The target is a bacterial histidine triad nucleotide-binding protein.

Target sequence: MKENIFEKIIKGELPCNKVYEDEHALAFHDLYPQAKVHVLIIPKIVLKTAKEVTEENKNLFGHLVLVAKKIAPELGLEDYKLMMNVGEASGQTVPHVHLHLLSPDYKSSL

Starting binder sequence: MDVDNLTAEEALELGRKVVADPSVRPSEVVEYFMDLIFKFHKTHPDVAREALALYRDWSKRFVAKHGPRYESDLRTVIYLAAQLAQ

This is the structural model for those sequences.
Amino acid sequence: MKENIFEKIIKGELPCNKVYEDEHALAFHDLYPQAKVHVLIIPKIVLKTAKEVTEENKNLFGHLVLVAKKIAPELGLEDYKLMMNVGEASGQTVPHVHLHLLSPDYKSSL
Amino acid sequence: MDVDNLTAEEALELGRKVVADPSVRPSEVVEYFMDLIFKFHKTHPDVAREALALYRDWSKRFVAKHGPRYESDLRTVIYLAAQLAQ
């Protein structure tokens, strides 16, 4: 299978405006923000959609939320929206799990 | 849909068919154009720029037809790809 665009970012083959990185996750500013603050938080392993959550990997999904909690105050956020599109019909067109961290001024169409 | 055995011009021509075919799923359009641009942006920058323009136009039409929930992912891909196709 060919690498998706987020895998290329993880490998450094595409640049990003990095916010946070650890062994399991990368967070970077969305280049087409839907709010004053719009960060994508992605696992470093490829999970195509959140439908791939299991008892064995659930902590990775929880880790994405912990990253959001950690970086939100550094981004000036007291309150924020966490959102994930699961599958194409919901608006997910990159087959790599990505959690959206959004400031409260996000577009209502999200 | 696969660019591996195509010339830059053949890949661009297939891209024109991809964006015109309503049966192609949006994730497949995204994957095709990213593969095209990534393969050819250094050797054929004019082809990569034209491919990005085709993708950008398709994405606008797709959002207009299918709803704004697709805009974020599809537009993020445009900006990421534009970093290559300058």

All structures and binding outcomes here are computational predictions, and none has been measured.

## Variant 1

With V3E and D73H, predicted binding is far weaker than for the starting design, which remains the running best. The binder's Asp73, in helix 4, hydrogen-bonds to the target's His98 and to the backbone of Thr93 and Val94, whereas binder Val3 only grazes target Lys2. The variant cannot be placed reliably on the target. Losing a carboxylate well suited to backbone NH groups is the likelier cause, though the mutations are not tested separately.

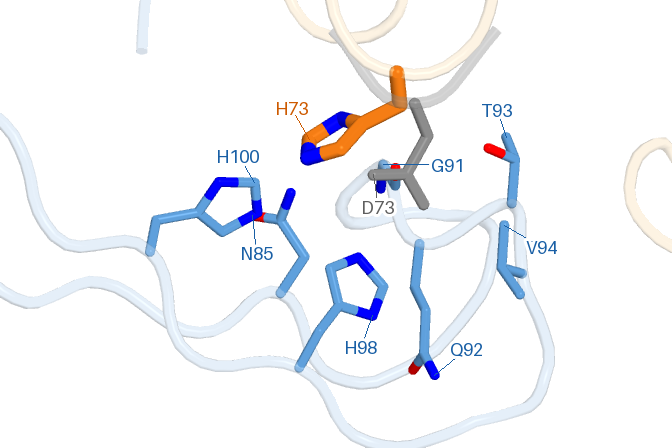
D73H near target Thr93, Val94 and His98, with the old side chain gray, the new one orange and target residues blue. Only one of the repeated predictions is pictured each time, with dashes for its possible hydrogen bonds; a bond that most other predictions lack is treated as absent in the text.

## Variant 2

The R25M and Q83I variant is predicted to bind worse and is dropped. Arg25, in a binder loop, forms a salt bridge with target Glu88; methionine keeps the contact but cannot pair with the charge. At binder position 83, isoleucine lies against target Pro15 just as glutamine does, so suspicion falls on the lost salt bridge.

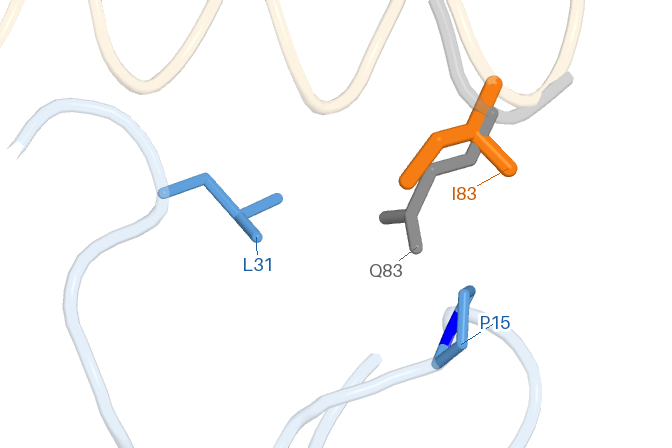
Q83I beside target Pro15 and Leu31.

## Variant 3

Y70D and V77L together make predicted binding much weaker, and neither is kept. The binder's Tyr70 rests against target Glu88, Gly91 and Thr93 and hydrogen-bonds to the Glu88 backbone, while binder Val77 merely brushes target Ile5 and Val94. No trustworthy binding mode emerges for the variant. Plausibly, aspartate cannot cover the ring's footprint and is repelled by Glu88, although the larger leucine may contribute.

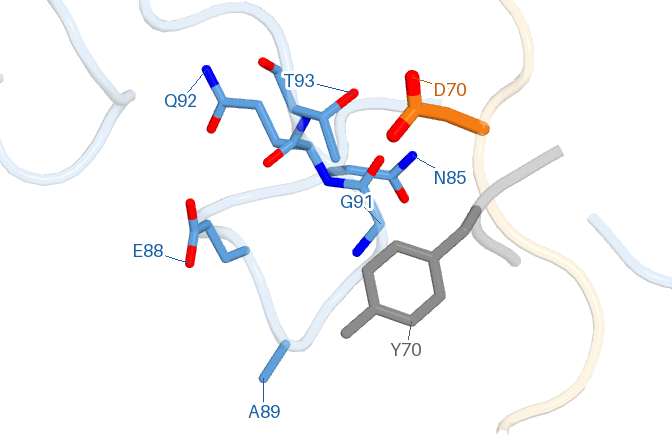
Y70D, laid onto the earlier design's pose, near target Glu88, Gly91 and Thr93.

## Variant 4

Combining T76G and L84K gives a design predicted to bind far worse, so the starting design stands. Binder Thr76 sits against target Asp30 and hydrogen-bonds to it; glycine only skims target Tyr32. Lys84 keeps the leucine's contact with target Leu14 but brings a charge to a nonpolar partner. Either change could be costly, and new hydrogen bonds, from binder Ser72 to target Asp30 and from binder Tyr70 to the target's Ala89 backbone, do not compensate.

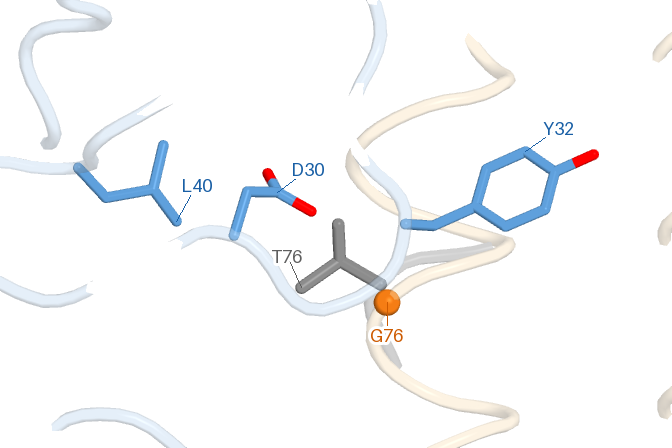
T76G with target Asp30, Tyr32 and Leu40.

## Variant 5

With Y79Q and A85L, predicted binding is stronger, and this variant becomes the running best. Binder Tyr79 touches target Leu31 and Tyr32, while the slimmer glutamine retains only Leu31. Binder position 85 has no consistent target contact before or after. Nearby, binder Gln83 gains a hydrogen bond to the backbone of target Pro15, hinting that the end of helix 4 settles more comfortably, but neither mutation can be credited alone.

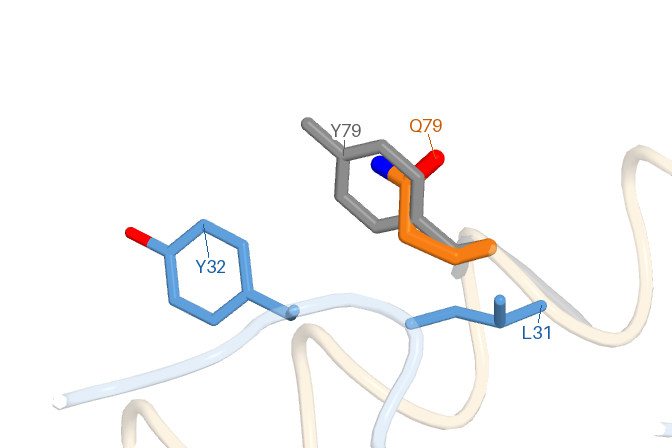
Y79Q next to target Leu31 and Tyr32.

## Variant 6

Adding E31K and L74F leaves predicted binding far weaker, and both are discarded. Binder residue 31 stays peripheral, trading a faint contact with target Pro95 for one with Lys2. Phe74 meets target Thr93 as the leucine does, but binder Glu71 loses its hydrogen bond and packing with target Tyr32, and binder Ser72 leaves target Gln34. The larger ring may be nudging this stretch of helix 4 out of place.

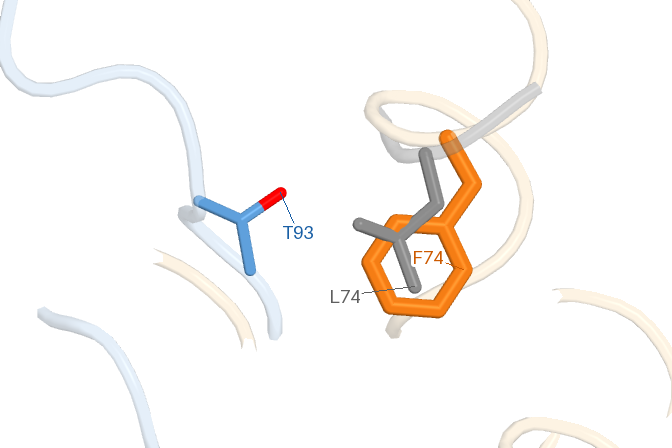
L74F against target Thr93.

## Variant 7

The single mutant M34F is predicted to bind better and takes over as the running best. In helix 2 of the binder, Met34 contacts only target Ile5, whereas phenylalanine also reaches Lys8 and Leu14. A broad, rigid ring probably covers this largely aliphatic surface more fully. That appears to outweigh the loss of contacts from binder Asp2 and Asp35 to target Lys2, and of the hydrogen bond from binder Gln83 to target Pro15.

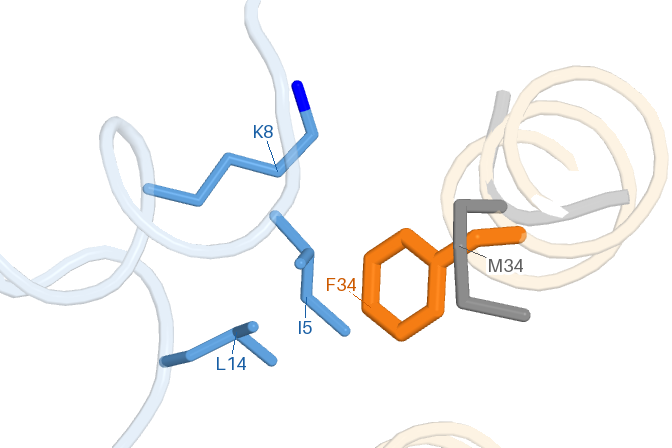
M34F among target Ile5, Lys8 and Leu14.

## Variant 8

E31H with L84G is predicted to bind much worse, leaving the running best unchanged. Binder His31 makes firmer contact with target Lys2, but Gly84 has no side chain to lay against target Leu14. Although other packing appears along helix 4, hydrogen bonds vanish between binder Glu71 and target Tyr32, and between binder Asp73 and the target's Val94 backbone. Glycine, which both removes nonpolar surface and loosens helices, is the more likely culprit.

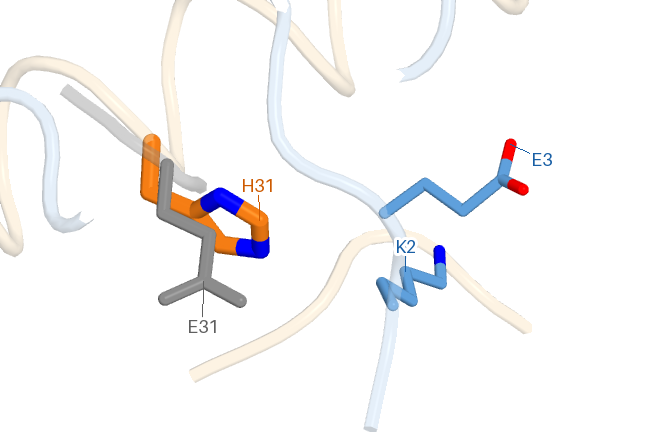
E31H near target Lys2 and Glu3.

## Variant 9

R75L leaves predicted binding about the same and is not carried forward. Arginine and leucine at this binder position both lean on target Tyr32, suggesting that the contact needs side-chain surface more than positive charge. Binder Glu71 picks up a salt bridge with target Lys107, with no evident net benefit.

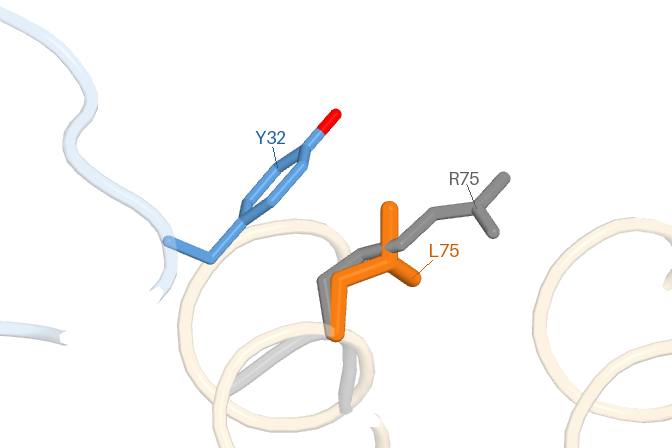
R75L alongside target Tyr32.

## Variant 10

Predicted binding is far weaker with R69K and Q83F, so the pair is set aside. Binder Lys69 preserves the arginine's hydrogen bond to the target's Ala89 backbone and its contact with Ser90. Binder residue 83 shifts from target Leu31 to Pro15, while binder Thr76 loses its hold on target Asp30 and binder Ser72 parts from target Gln34. The bulky phenylalanine may displace helix 4, though an effect of R69K cannot be excluded.

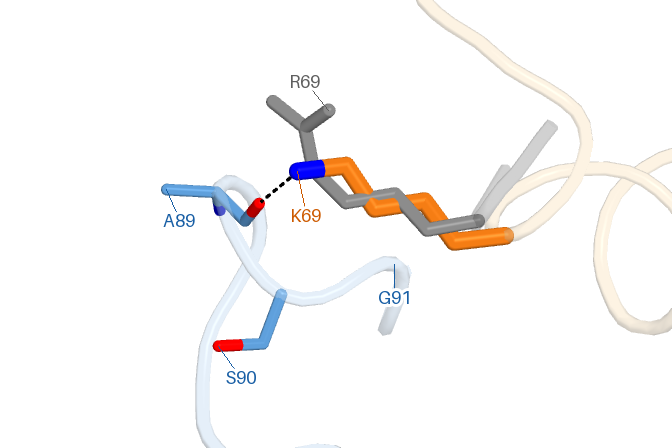
R69K with target Ala89, Ser90 and Gly91.

## Variant 11

The variant carrying L80I and Q83L is predicted to bind far worse and is not retained. Binder Leu80 nestles among target Ile5, Ile9 and Leu31; isoleucine keeps Ile5 but exchanges the others for Leu14. Binder Leu83 is only loosely near target Pro15 and Leu31, where glutamine has a steady Leu31 contact. Both positions thus loosen their grip on Leu31, suggesting that shape matters here beyond simple hydrophobicity.

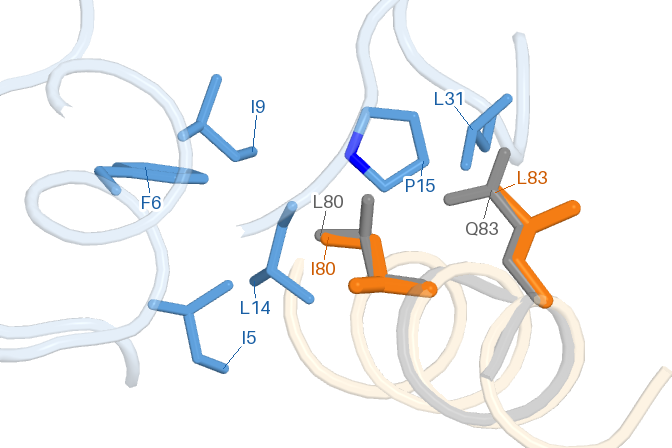
L80I and Q83L amid target Ile5, Ile9, Leu14, Pro15 and Leu31.

## Variant 12

E28Q and L74A make predicted binding much weaker, and the running best holds. Binder Glu28 has only a glancing contact with target Glu88, which glutamine loses. Ala74 is too short to maintain the leucine's packing against target Thr93. The resulting gap is the more plausible explanation, although the paired change leaves this unproven.

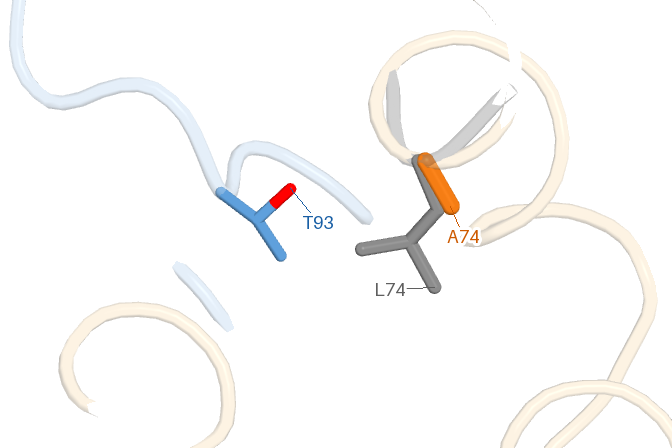
L74A facing target Thr93.

## Variant 13

With M1L and E31L, predicted binding is essentially unchanged, and neither mutation is adopted. The binder's first residue makes no lasting contact with the target in either form. Binder Leu31 settles against target Asn4 and Pro95, replacing the glutamate's marginal contact with Lys2, but this added packing seems to be worth little.

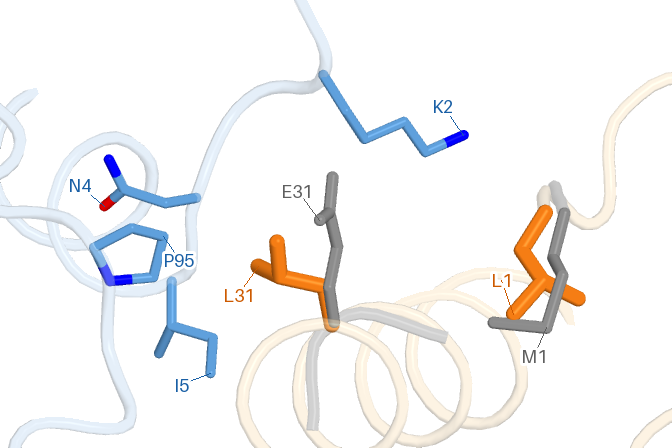
E31L and M1L, shown with target Lys2, Asn4, Ile5 and Pro95.

## Variant 14

V30H plus E31N is predicted to bind worse and goes no further. Binder His30 presses against target Thr93 and hydrogen-bonds to it, where valine hardly reaches; binder Asn31 stays at the fringe, near target Met1 and Asn4. Meanwhile, binder Ser27 loses its hydrogen bonds to target Glu88 and its contact with Thr93, meeting Pro95 instead. The histidine's new bond apparently comes at the expense of a more useful network.

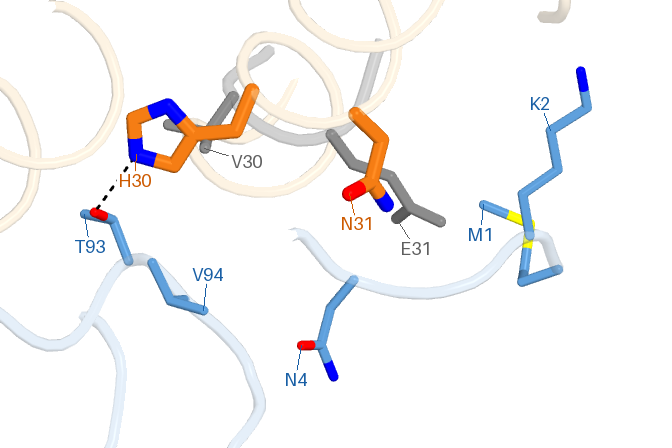
V30H and E31N near target Met1, Asn4 and Thr93.

## Variant 15

On its own, L74F makes predicted binding far weaker and is rejected. The ring still contacts target Thr93, but as in variant 6, binder Glu71 and Ser72 disengage from target Tyr32 and Gln34, respectively. L74F is therefore enough to cause those losses without E31K. Taken with the alanine in variant 12, this suggests that binder position 74 needs a side chain of about leucine's size.

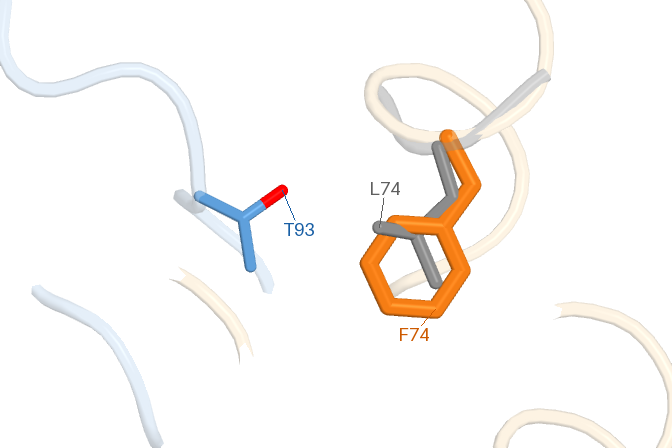
L74F and the neighboring target Thr93.

## Variant 16

R75Y and L80H yield a variant predicted to bind better, which becomes the running best. Binder Tyr75 keeps the contact with target Tyr32, now between aromatic side chains. His80 retains target Ile5 and Leu31 but gives up Ile9, and binder Val77 loses target Ile5. A salt bridge forms between binder Glu71 and target Lys107, though it also appears in variant 9 without benefit. The aromatic pairing may help, but the contacts do not clearly explain the gain or assign it to either mutation.

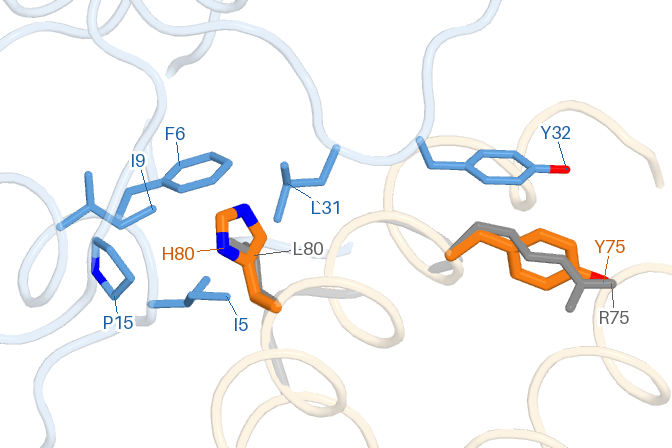
L80H and R75Y with target Ile5, Ile9, Leu31 and Tyr32.

## Variant 17

With D73L and T76R, predicted binding is much weaker, and the running best stays. Binder Leu73 touches target Gly91 and Thr93 and has a backbone hydrogen bond to Thr93, but lacks the aspartate's bonds to Val94 and His98. Binder Arg76 forms a salt bridge with target Asp30 and reaches Phe6 and Leu40, yet binder Tyr70 loses its bond to the target's Glu88 backbone. As in variant 1, replacing Asp73 is a likely cause, perhaps compounded by the arginine's bulk.

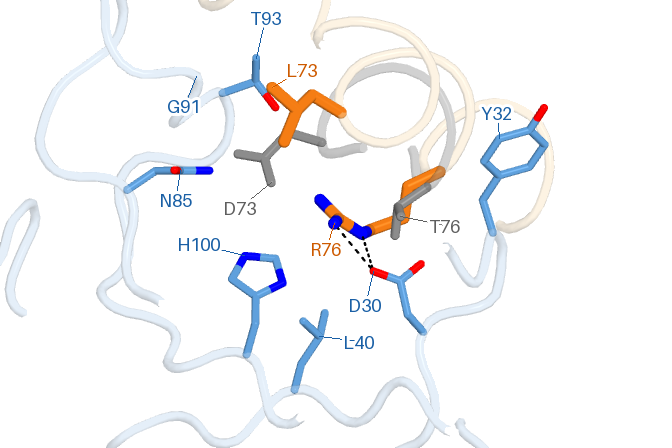
D73L and T76R among target Asp30, Leu40, Gly91 and Thr93.

## The overall best design

Variant 16 is the best overall, carrying M34F, R75Y, Y79Q, L80H and A85L. It is predicted to bind far better than the starting design, and its interface is modelled with confidence.

Final binder sequence: MDVDNLTAEEALELGRKVVADPSVRPSEVVEYFFDLIFKFHKTHPDVAREALALYRDWSKRFVAKHGPRYESDLYTVIQHAAQLLQ

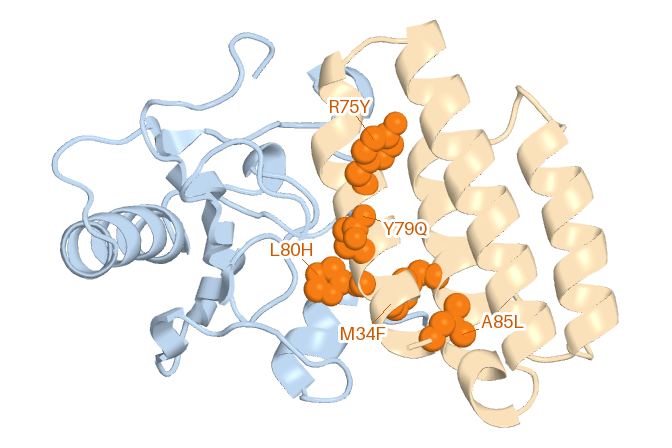
The final complex, with the target pale blue, the binder pale orange and side chains that differ from the start as orange spheres.

## What this target wants from a binder

The predictions favor compact polar residues at the center of helix 4: Asp73 for the target's His98 and the backbone of Thr93 and Val94, and Thr76 for target Asp30. The target segment from Glu88 to Thr93 is best served by the binder's positively charged Arg25, hydrogen-bonding Ser27, aromatic Tyr70 and medium-sized aliphatic Leu74.

Over target Ile5 and Leu14, the predictions favor nonpolar cover from binder Phe34, Phe38 and Leu84, with Phe34 the only gain traced to a single mutation. Around target Leu31 and Tyr32, the preferred binder combination is Tyr75, Gln79 and His80, where fit seems to count for more than hydrophobicity.

The predictions argue most directly against phenylalanine at binder position 74. From paired mutations, they also disfavor replacing Asp73 or Tyr70, removing the charge at 25, shrinking 74, placing glycine at 76 or 84, and making 83 hydrophobic. New contacts that displace the established hydrogen bonds around target Asp30, Glu88 and His98 are best avoided.